The target is a eukaryotic SCP2 domain-containing protein.

Target sequence: MIETKTVLVVTAAFGGAFFGTLATHALAPAPALKASFVAAEKSEALFNAMTAAIKADGAKMVELGGGVFQFVVSDGGPNGKFILDLKNGNGAATYGEDPHADCTLTMAAADWVALADGRLKLMSALMHGKLKIKGNQMLALKLDGPILQAIRQQK

Starting minibinder sequence: NEYDSAERYFRKLIKEDPAEFKRLFKLLLSFVEDVQKSIRKVERSKKLDEKELAQLEGFNEKLSRYADILMKVYSDHFGGGNDELSRRYRRLRQ

This is the structural model for those sequences.
Amino acid sequence: MIETKTVLVVTAAFGGAFFGTLATHALAPAPALKASFVAAEKSEALFNAMTAAIKADGAKMVELGGGVFQFVVSDGGPNGKFILDLKNGNGAATYGEDPHADCTLTMAAADWVALADGRLKLMSALMHGKLKIKGNQMLALKLDGPILQAIRQQK
Amino acid sequence: NEYDSAERYFRKLIKEDPAEFKRLFKLLLSFVEDVQKSIRKVERSKKLDEKELAQLEGFNEKLSRYADILMKVYSDHFGGGNDELSRRYRRLRQ
Repeated sequence: MIETKTVLVVTAAFGGAFFGTLATHALAPAPALKASFVAAEKSEALFNAMTAAIKADGAKMVELGGGVFQFVVSDGGPNGKFILDLKNGNGAATYGEDPHADCTLTMAAADWVALADGRLKLMSALMHGKLKIKGNQMLALKLDGPILQAIRQQK
Repeated sequence: NEYDSAERYFRKLIKEDPAEFKRLFKLLLSFVEDVQKSIRKVERSKKLDEKELAQLEGFNEKLSRYADILMKVYSDHFGGGNDELSRRYRRLRQ
């Protein structure tokens, strides 16, 4: 009991700054929380559009793609990573990571929305440092065209 | 147009961060190499896929336009020559 109280007091003494840091981290200012929520919402909308495009004509998407795409929405929060499988069956979109993905595409939520809306070209995003591509470059290029158009139609 | 906008960005980038400019130039050349390799594969295939070939030729045209711009900006800034990037670009544009 005394040792528990002593540990708590010492923790509280250092934890003034420590708890303040954690509380500040955990309870981010309202503008930062709003920005994080908006980015996560955009990331979810992109995933839902992919799922809808597969439901609409997954066989066609597999024909167009021919690979497994790992998507990373860099500010999309815990659900900002998802897989678009356009290699197997009639395709699938699932949350998570796939170490066997053929390519990985990383971009912020706002830029993903601009790309999906046609306001941003894939090559322009790459050349302006907004988009990072790892793995199969040819597969990544195939995204810019009918695949993105099919996803755009589901928004 | 998008190419004029890209040139303005590249001219700013090479002054402010020449290492990043060179990275993007190398990356674009790598994309051109991959597209040209894929075109040769399609052209040699037993069953010529004309739709795939047209798509690859479209990629090659767009990527080559960006490569030409990057080479122009690079040459204007460093002077044209016999450095590795310049030679790599010339091989791909033949």

Every structure and binding effect described here is a computed prediction, not a measurement.

S30Q binding outlook: likely negative. In the starting design, which serves as the first reference, S30 on binder helix 2 hydrogen-bonds to target Q137. Glutamine can also hydrogen-bond, but its extra length may not suit the spacing. The mutant cannot be placed reliably on the target, so that explanation is tentative. S30 stays.

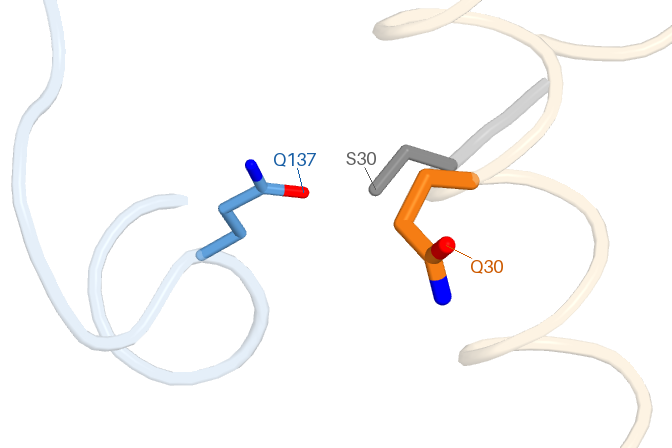
S30Q beside target Q137, with the old side chain in gray, the new one in orange and the target in blue. These views use one predicted model apiece and draw its polar contacts as dashes; the text goes by what most predictions agree on, which may be fewer bonds.

Introduce L24P and the predicted result is a decline in binding. Binder L24, on helix 2, only grazes target L126 and M127, and the mutant yields no trustworthy complex. Proline lacks the backbone NH that a helix needs, so the cost probably comes from distorting helix 2 more than from losing those light contacts. The reference is unchanged.

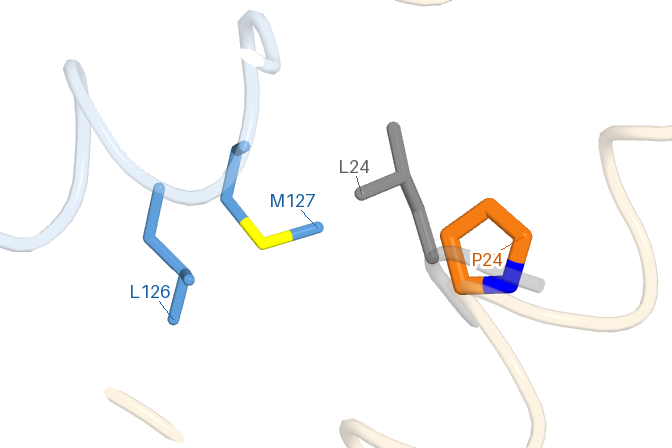
L24P, with the mutant overlaid on the reference pose near target L126 and M127.

Per the model, L28V probably enhances recognition of the target, and by a wide margin. Both leucine and valine rest against target M127 from this helix 2 position, and in the mutant, binder K62 also gains contact with target M123. The shorter valine may let the two surfaces settle closer while keeping the contact nonpolar. L28V becomes the reference.

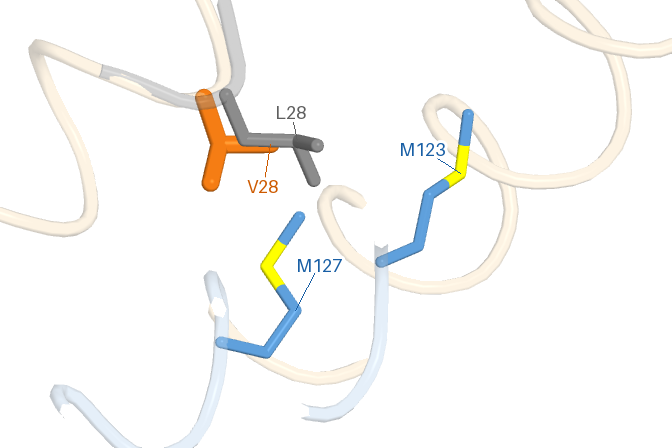
L28V with target M123 and M127.

If the binder is given F59W, it is expected to bind the target better. Binder F59, on helix 3, lies against target M123 and L141. Tryptophan keeps both and also reaches target M138 and K142. Its larger ring system plausibly covers more of this mostly hydrophobic patch, where even a lysine offers a nonpolar stem. The reference now carries L28V/F59W.

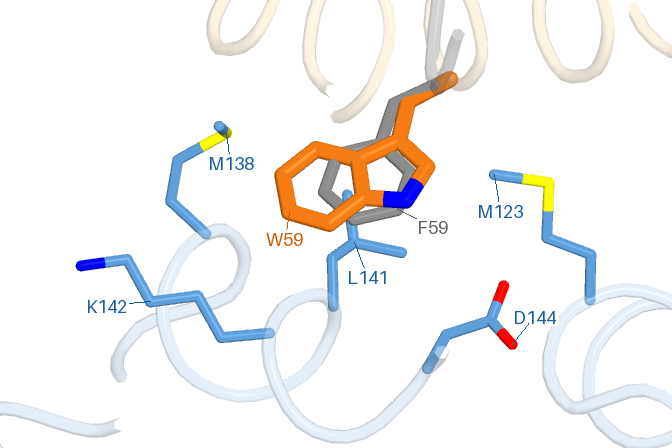
F59W among target M123, M138, L141, K142 and D144.

The Y9V mutant is set against the reference, and its predicted binding is far inferior. From helix 1, binder Y9 spans target M127 and H128, whereas valine reaches only H128. The hydrogen bond from binder S30 to target Q137 also disappears. A short, branched side chain seems unable to cover the distance that tyrosine does, and Y9 is kept.

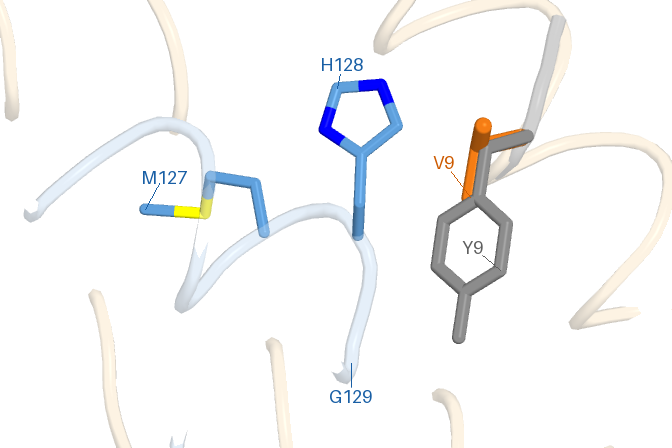
Y9V next to target M127, H128 and G129.

E2D/S5A binding outlook: predicted to be strongly negative. Both edits lie on helix 1. Binder E2 only brushes target K121 and H128, and aspartate in its place makes a hydrogen bond to target S124. Binder S5 hydrogen-bonds to target H128, while alanine, with no hydroxyl, keeps only a faint contact. That loss may outweigh the new bond, but the effects of the two edits cannot be separated. Neither is carried forward.

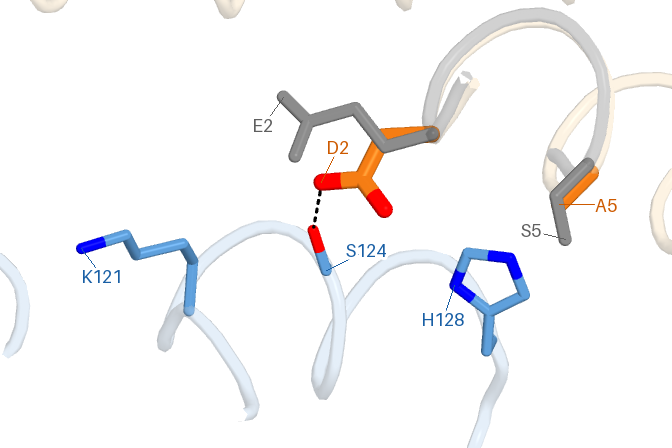
E2D/S5A with target K121, S124 and H128.

Introduce V28M and the model returns a steep decline in binding. Methionine still meets target M127 from helix 2, but the contact between binder K62 and target M123, which arrived with valine, is gone. Leucine and methionine both fare much worse than valine here, suggesting that a longer side chain holds the neighbouring surfaces apart. V28 remains.

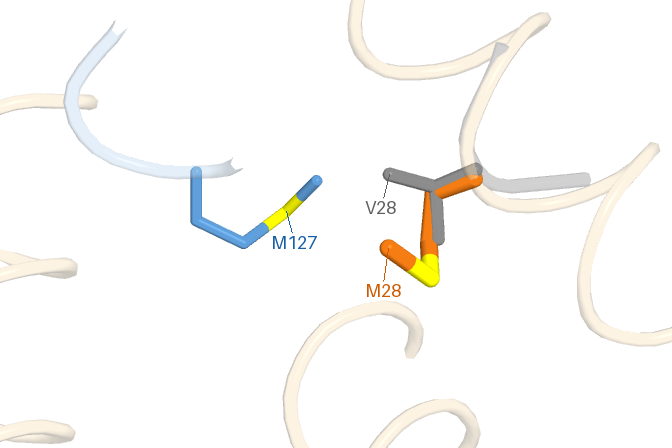
V28M beside target M127.

Per the model, L63Q probably impairs recognition of the target severely. Binder L63, on helix 3, sits against target M123, and glutamine does too, although binder S30 loses its hydrogen bond to target Q137. A polar amide is costly to remove from water and gets little in return from a methionine, which may be why a similar contact serves so much less well. The reference keeps L63.

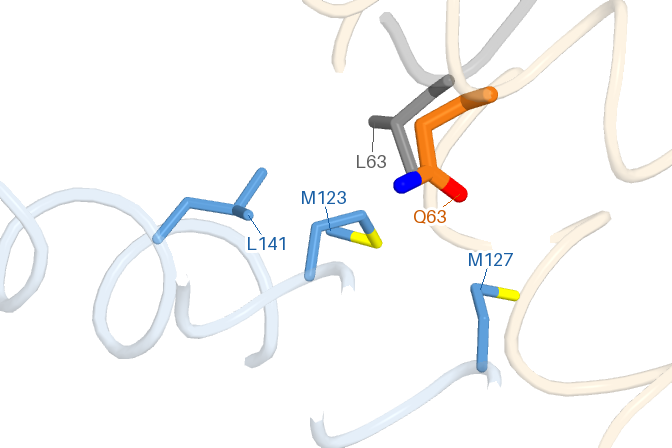
L63Q near target M123, M127 and L141.

If the binder is given W59A, it is expected to bind the target far worse. Alanine holds none of tryptophan's contacts with target M123, M138, L141 and K142, and the binder shifts on the target. Binder E2 picks up target H128 and binder L24 picks up target L126, but binder S30 and K62 let go of target Q137 and M123, respectively. The large ring on helix 3 appears to anchor the whole arrangement. The edit is dropped.

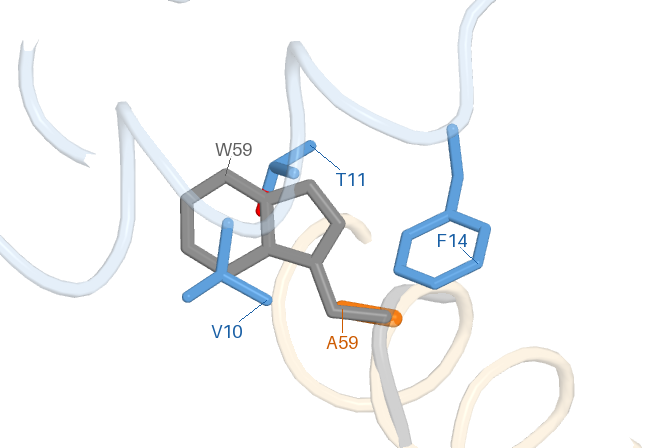
W59A, with the reference binder overlaid on the mutant's pose and target V10, T11 and F14 drawn.

The W59R mutant is compared with the reference, and its computed binding is much poorer. Arginine leaves the patch that tryptophan covers and only skims target D144. Along helix 2, binder L27 gains contact with target Q137 and binder F31 with target M138. However, binder S30 and D34 lose their hydrogen bonds to target Q137, and binder V35 parts from target M138. Length alone seems no substitute for a broad, nonpolar face, and W59 stays.

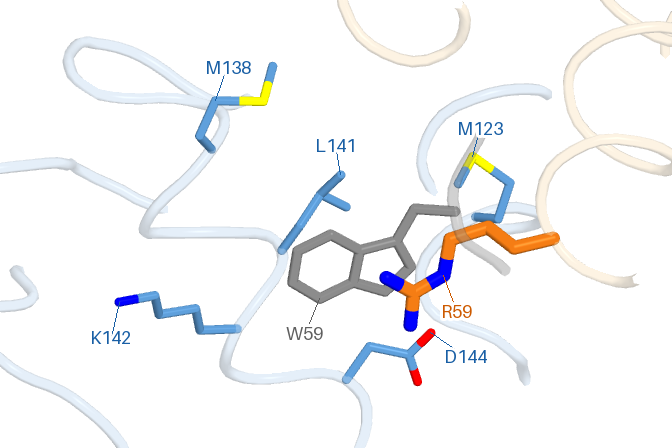
W59R among target M123, M138, L141, K142 and D144.

Y66R binding outlook: sharply negative, by prediction. Binder Y66, on helix 3, leans on target M127 in the reference. Aromatic rings pair well with methionine, and a flexible, charged arginine is probably a poor replacement. No dependable placement emerges for the mutant, so there are no new contacts to check this against. Y66 is retained.

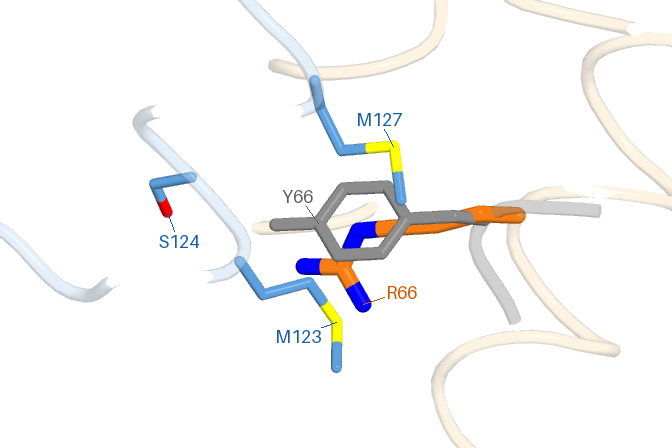
Y66R with target M123, S124 and M127.

Introduce V35E and modelled binding declines. Binder V35, on helix 2, contacts target M138, while glutamate finds no lasting partner. Binder W59 also loses target M138, and binder S30 and D34 no longer hydrogen-bond to target Q137. There are gains: a backbone hydrogen bond between binder E2 and target H128, and contacts from binder L24 and L27 to target L126 and Q137, respectively. They apparently do not offset a charge placed beside the hydrophobic patch. The reference stands.

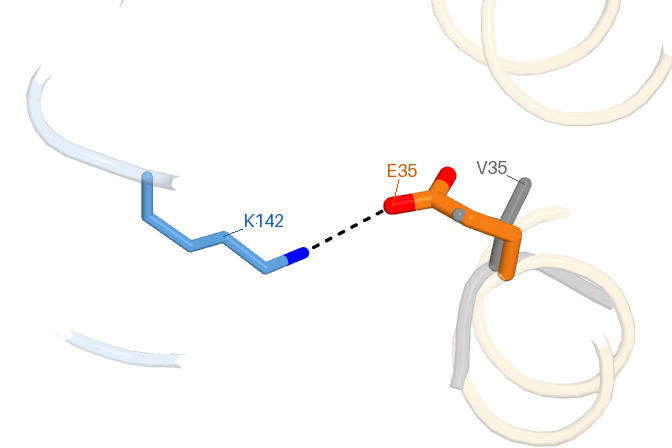
V35E, with the reference binder overlaid on the mutant's pose and target K142 drawn.

Per the model, W59K/L63A probably does great harm to recognition of the target. The pair strips helix 3 of the ring that covers target M123, M138, L141 and K142, and of the leucine that also meets target M123. The mutant's position on the target is too uncertain to interpret. The result fits the other losses of nonpolar bulk at these positions, though each edit's share is unknown. Both are discarded.

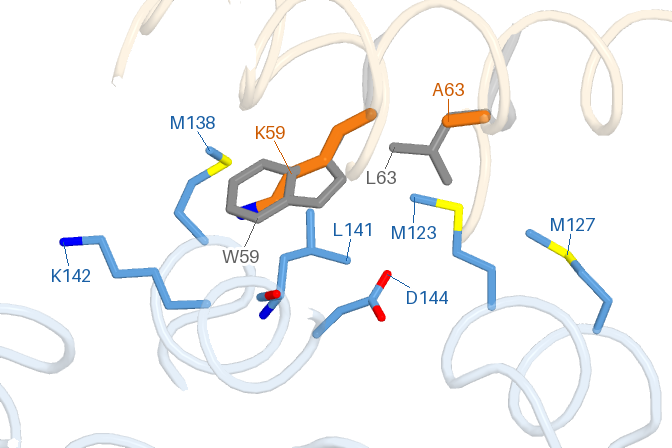
W59K/L63A, with the mutant overlaid on the reference pose near target M123, M127, M138, L141, K142 and D144.

If the binder is given A6N, it is predicted to bind the target much worse. Binder A6, on helix 1, makes only glancing contact with target H128, and asparagine forms a hydrogen bond to it. In exchange, binder S5 loses its own bond to that histidine, binder Y9 loses target M127, and binder K62 loses target M123, while binder L24 gains target M127. The larger side chain may crowd helix 1 out of position, so that the new bond costs more than it brings. A6 is kept.

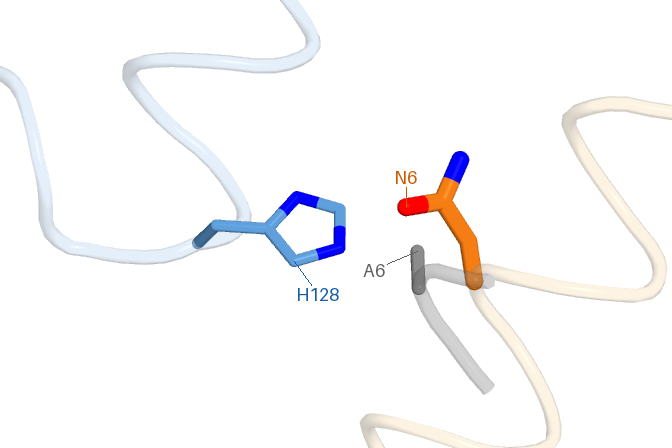
A6N beside target H128.

The F31M/K62E mutant is set against the reference, and its predicted binding is superior. On helix 2, methionine keeps the contacts that phenylalanine makes with target L126, Q137 and L141. On helix 3, binder K62 lies against target M123, whereas E62 forms a salt bridge with target K121. Binder L24 gains target L126 and binder L27 gains target Q137, while binder S30 gives up its hydrogen bond to that glutamine. Complementary charge and a more pliable side chain could both help, but neither edit is tested alone. Both join the reference.

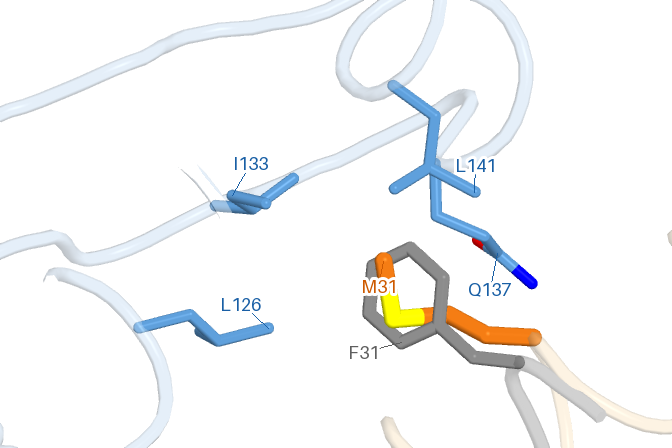
F31M with target L126, I133, Q137 and L141.

D34Y binding outlook: likely negative in the model. Binder D34, on helix 2, hydrogen-bonds to target Q137 and rests against target M138. Tyrosine preserves the methionine contact but not the hydrogen bond. The short carboxylate seems the better partner for the glutamine amide, and the ring adds no new contact to compensate. D34 stays.

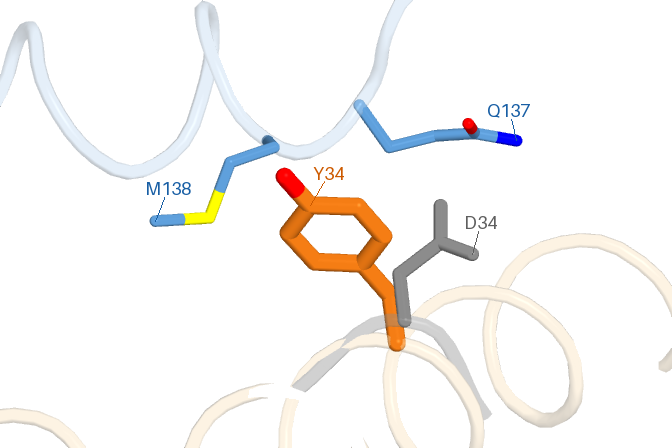
D34Y next to target Q137 and M138.

Introduce Y9R/L27T and there is no clear shift in predicted binding. On helix 1, binder Y9 covers target M127, H128 and G129. Arginine stays against target H128 and hydrogen-bonds to the backbone of target M127. On helix 2, threonine retains only a trace of leucine's contacts with target L126 and Q137.

Elsewhere, binder E2 gains a hydrogen bond to target H128 as binder S5 and A6 lose theirs, and binder D34 loses its bond to target Q137. Binder L24 and W59 gain contact with target M127 and M123, respectively. Gains and losses may roughly cancel, and arginine may supply the reach that valine lacks at position 9, though neither edit is isolated. The reference is not replaced.

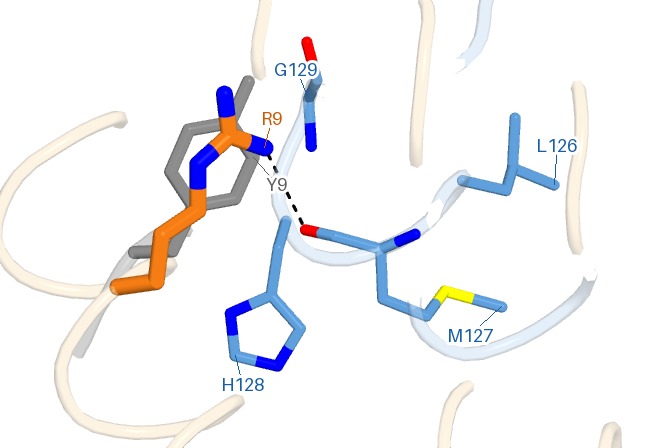
Y9R near target L126, M127, H128 and G129.

The best design overall is L28V/F31M/F59W/K62E. It is predicted to bind far better than the starting design, and its interface is modelled with confidence.

Final sequence: NEYDSAERYFRKLIKEDPAEFKRLFKLVLSMVEDVQKSIRKVERSKKLDEKELAQLEGWNEELSRYADILMKVYSDHFGGGNDELSRRYRRLRQ

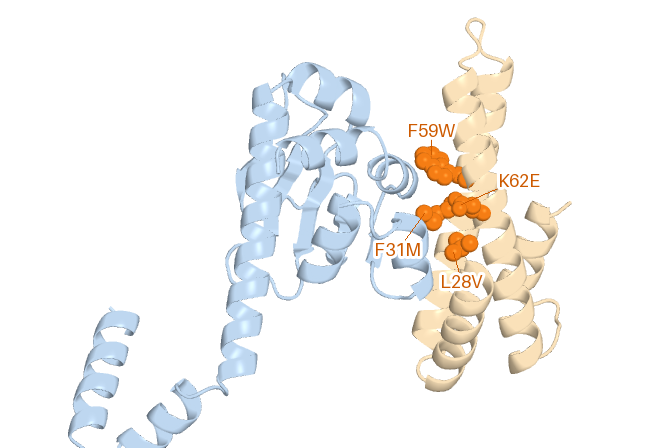
The whole final complex, with the target in pale blue, the binder in pale orange and the side chains changed by L28V/F31M/F59W/K62E as orange spheres.

The predictions favor a binder that covers target M123, L126, M127, M138 and L141 with nonpolar side chains of well-matched size. Binder position 59 wants a large aromatic, with tryptophan the best of those tried, against target M138, L141 and K142. Binder position 28, facing target M127, prefers compact valine to leucine or methionine. Binder L63 and Y66 add a leucine and a ring over target M123, with Y66 also reaching target M127. Binder position 9 appears to need a side chain long enough to span target M127 and H128.

Around this core, the favored polar contacts are binder D34 to target Q137 and, less certainly, binder S5 to target H128, with a small residue beside it at position 6. Binder E62, opposite target K121, and binder M31, against target L126 and L141, are favored as a pair. Serine is preferred to glutamine at binder position 30, although the best design does without its hydrogen bond.

The predictions argue against proline within helix 2, small or positively charged residues at binder position 59, and swapping the side chains at positions 35, 63 and 66 for charged or strongly polar ones. They also caution against adding a hydrogen bond at the expense of the contacts around it.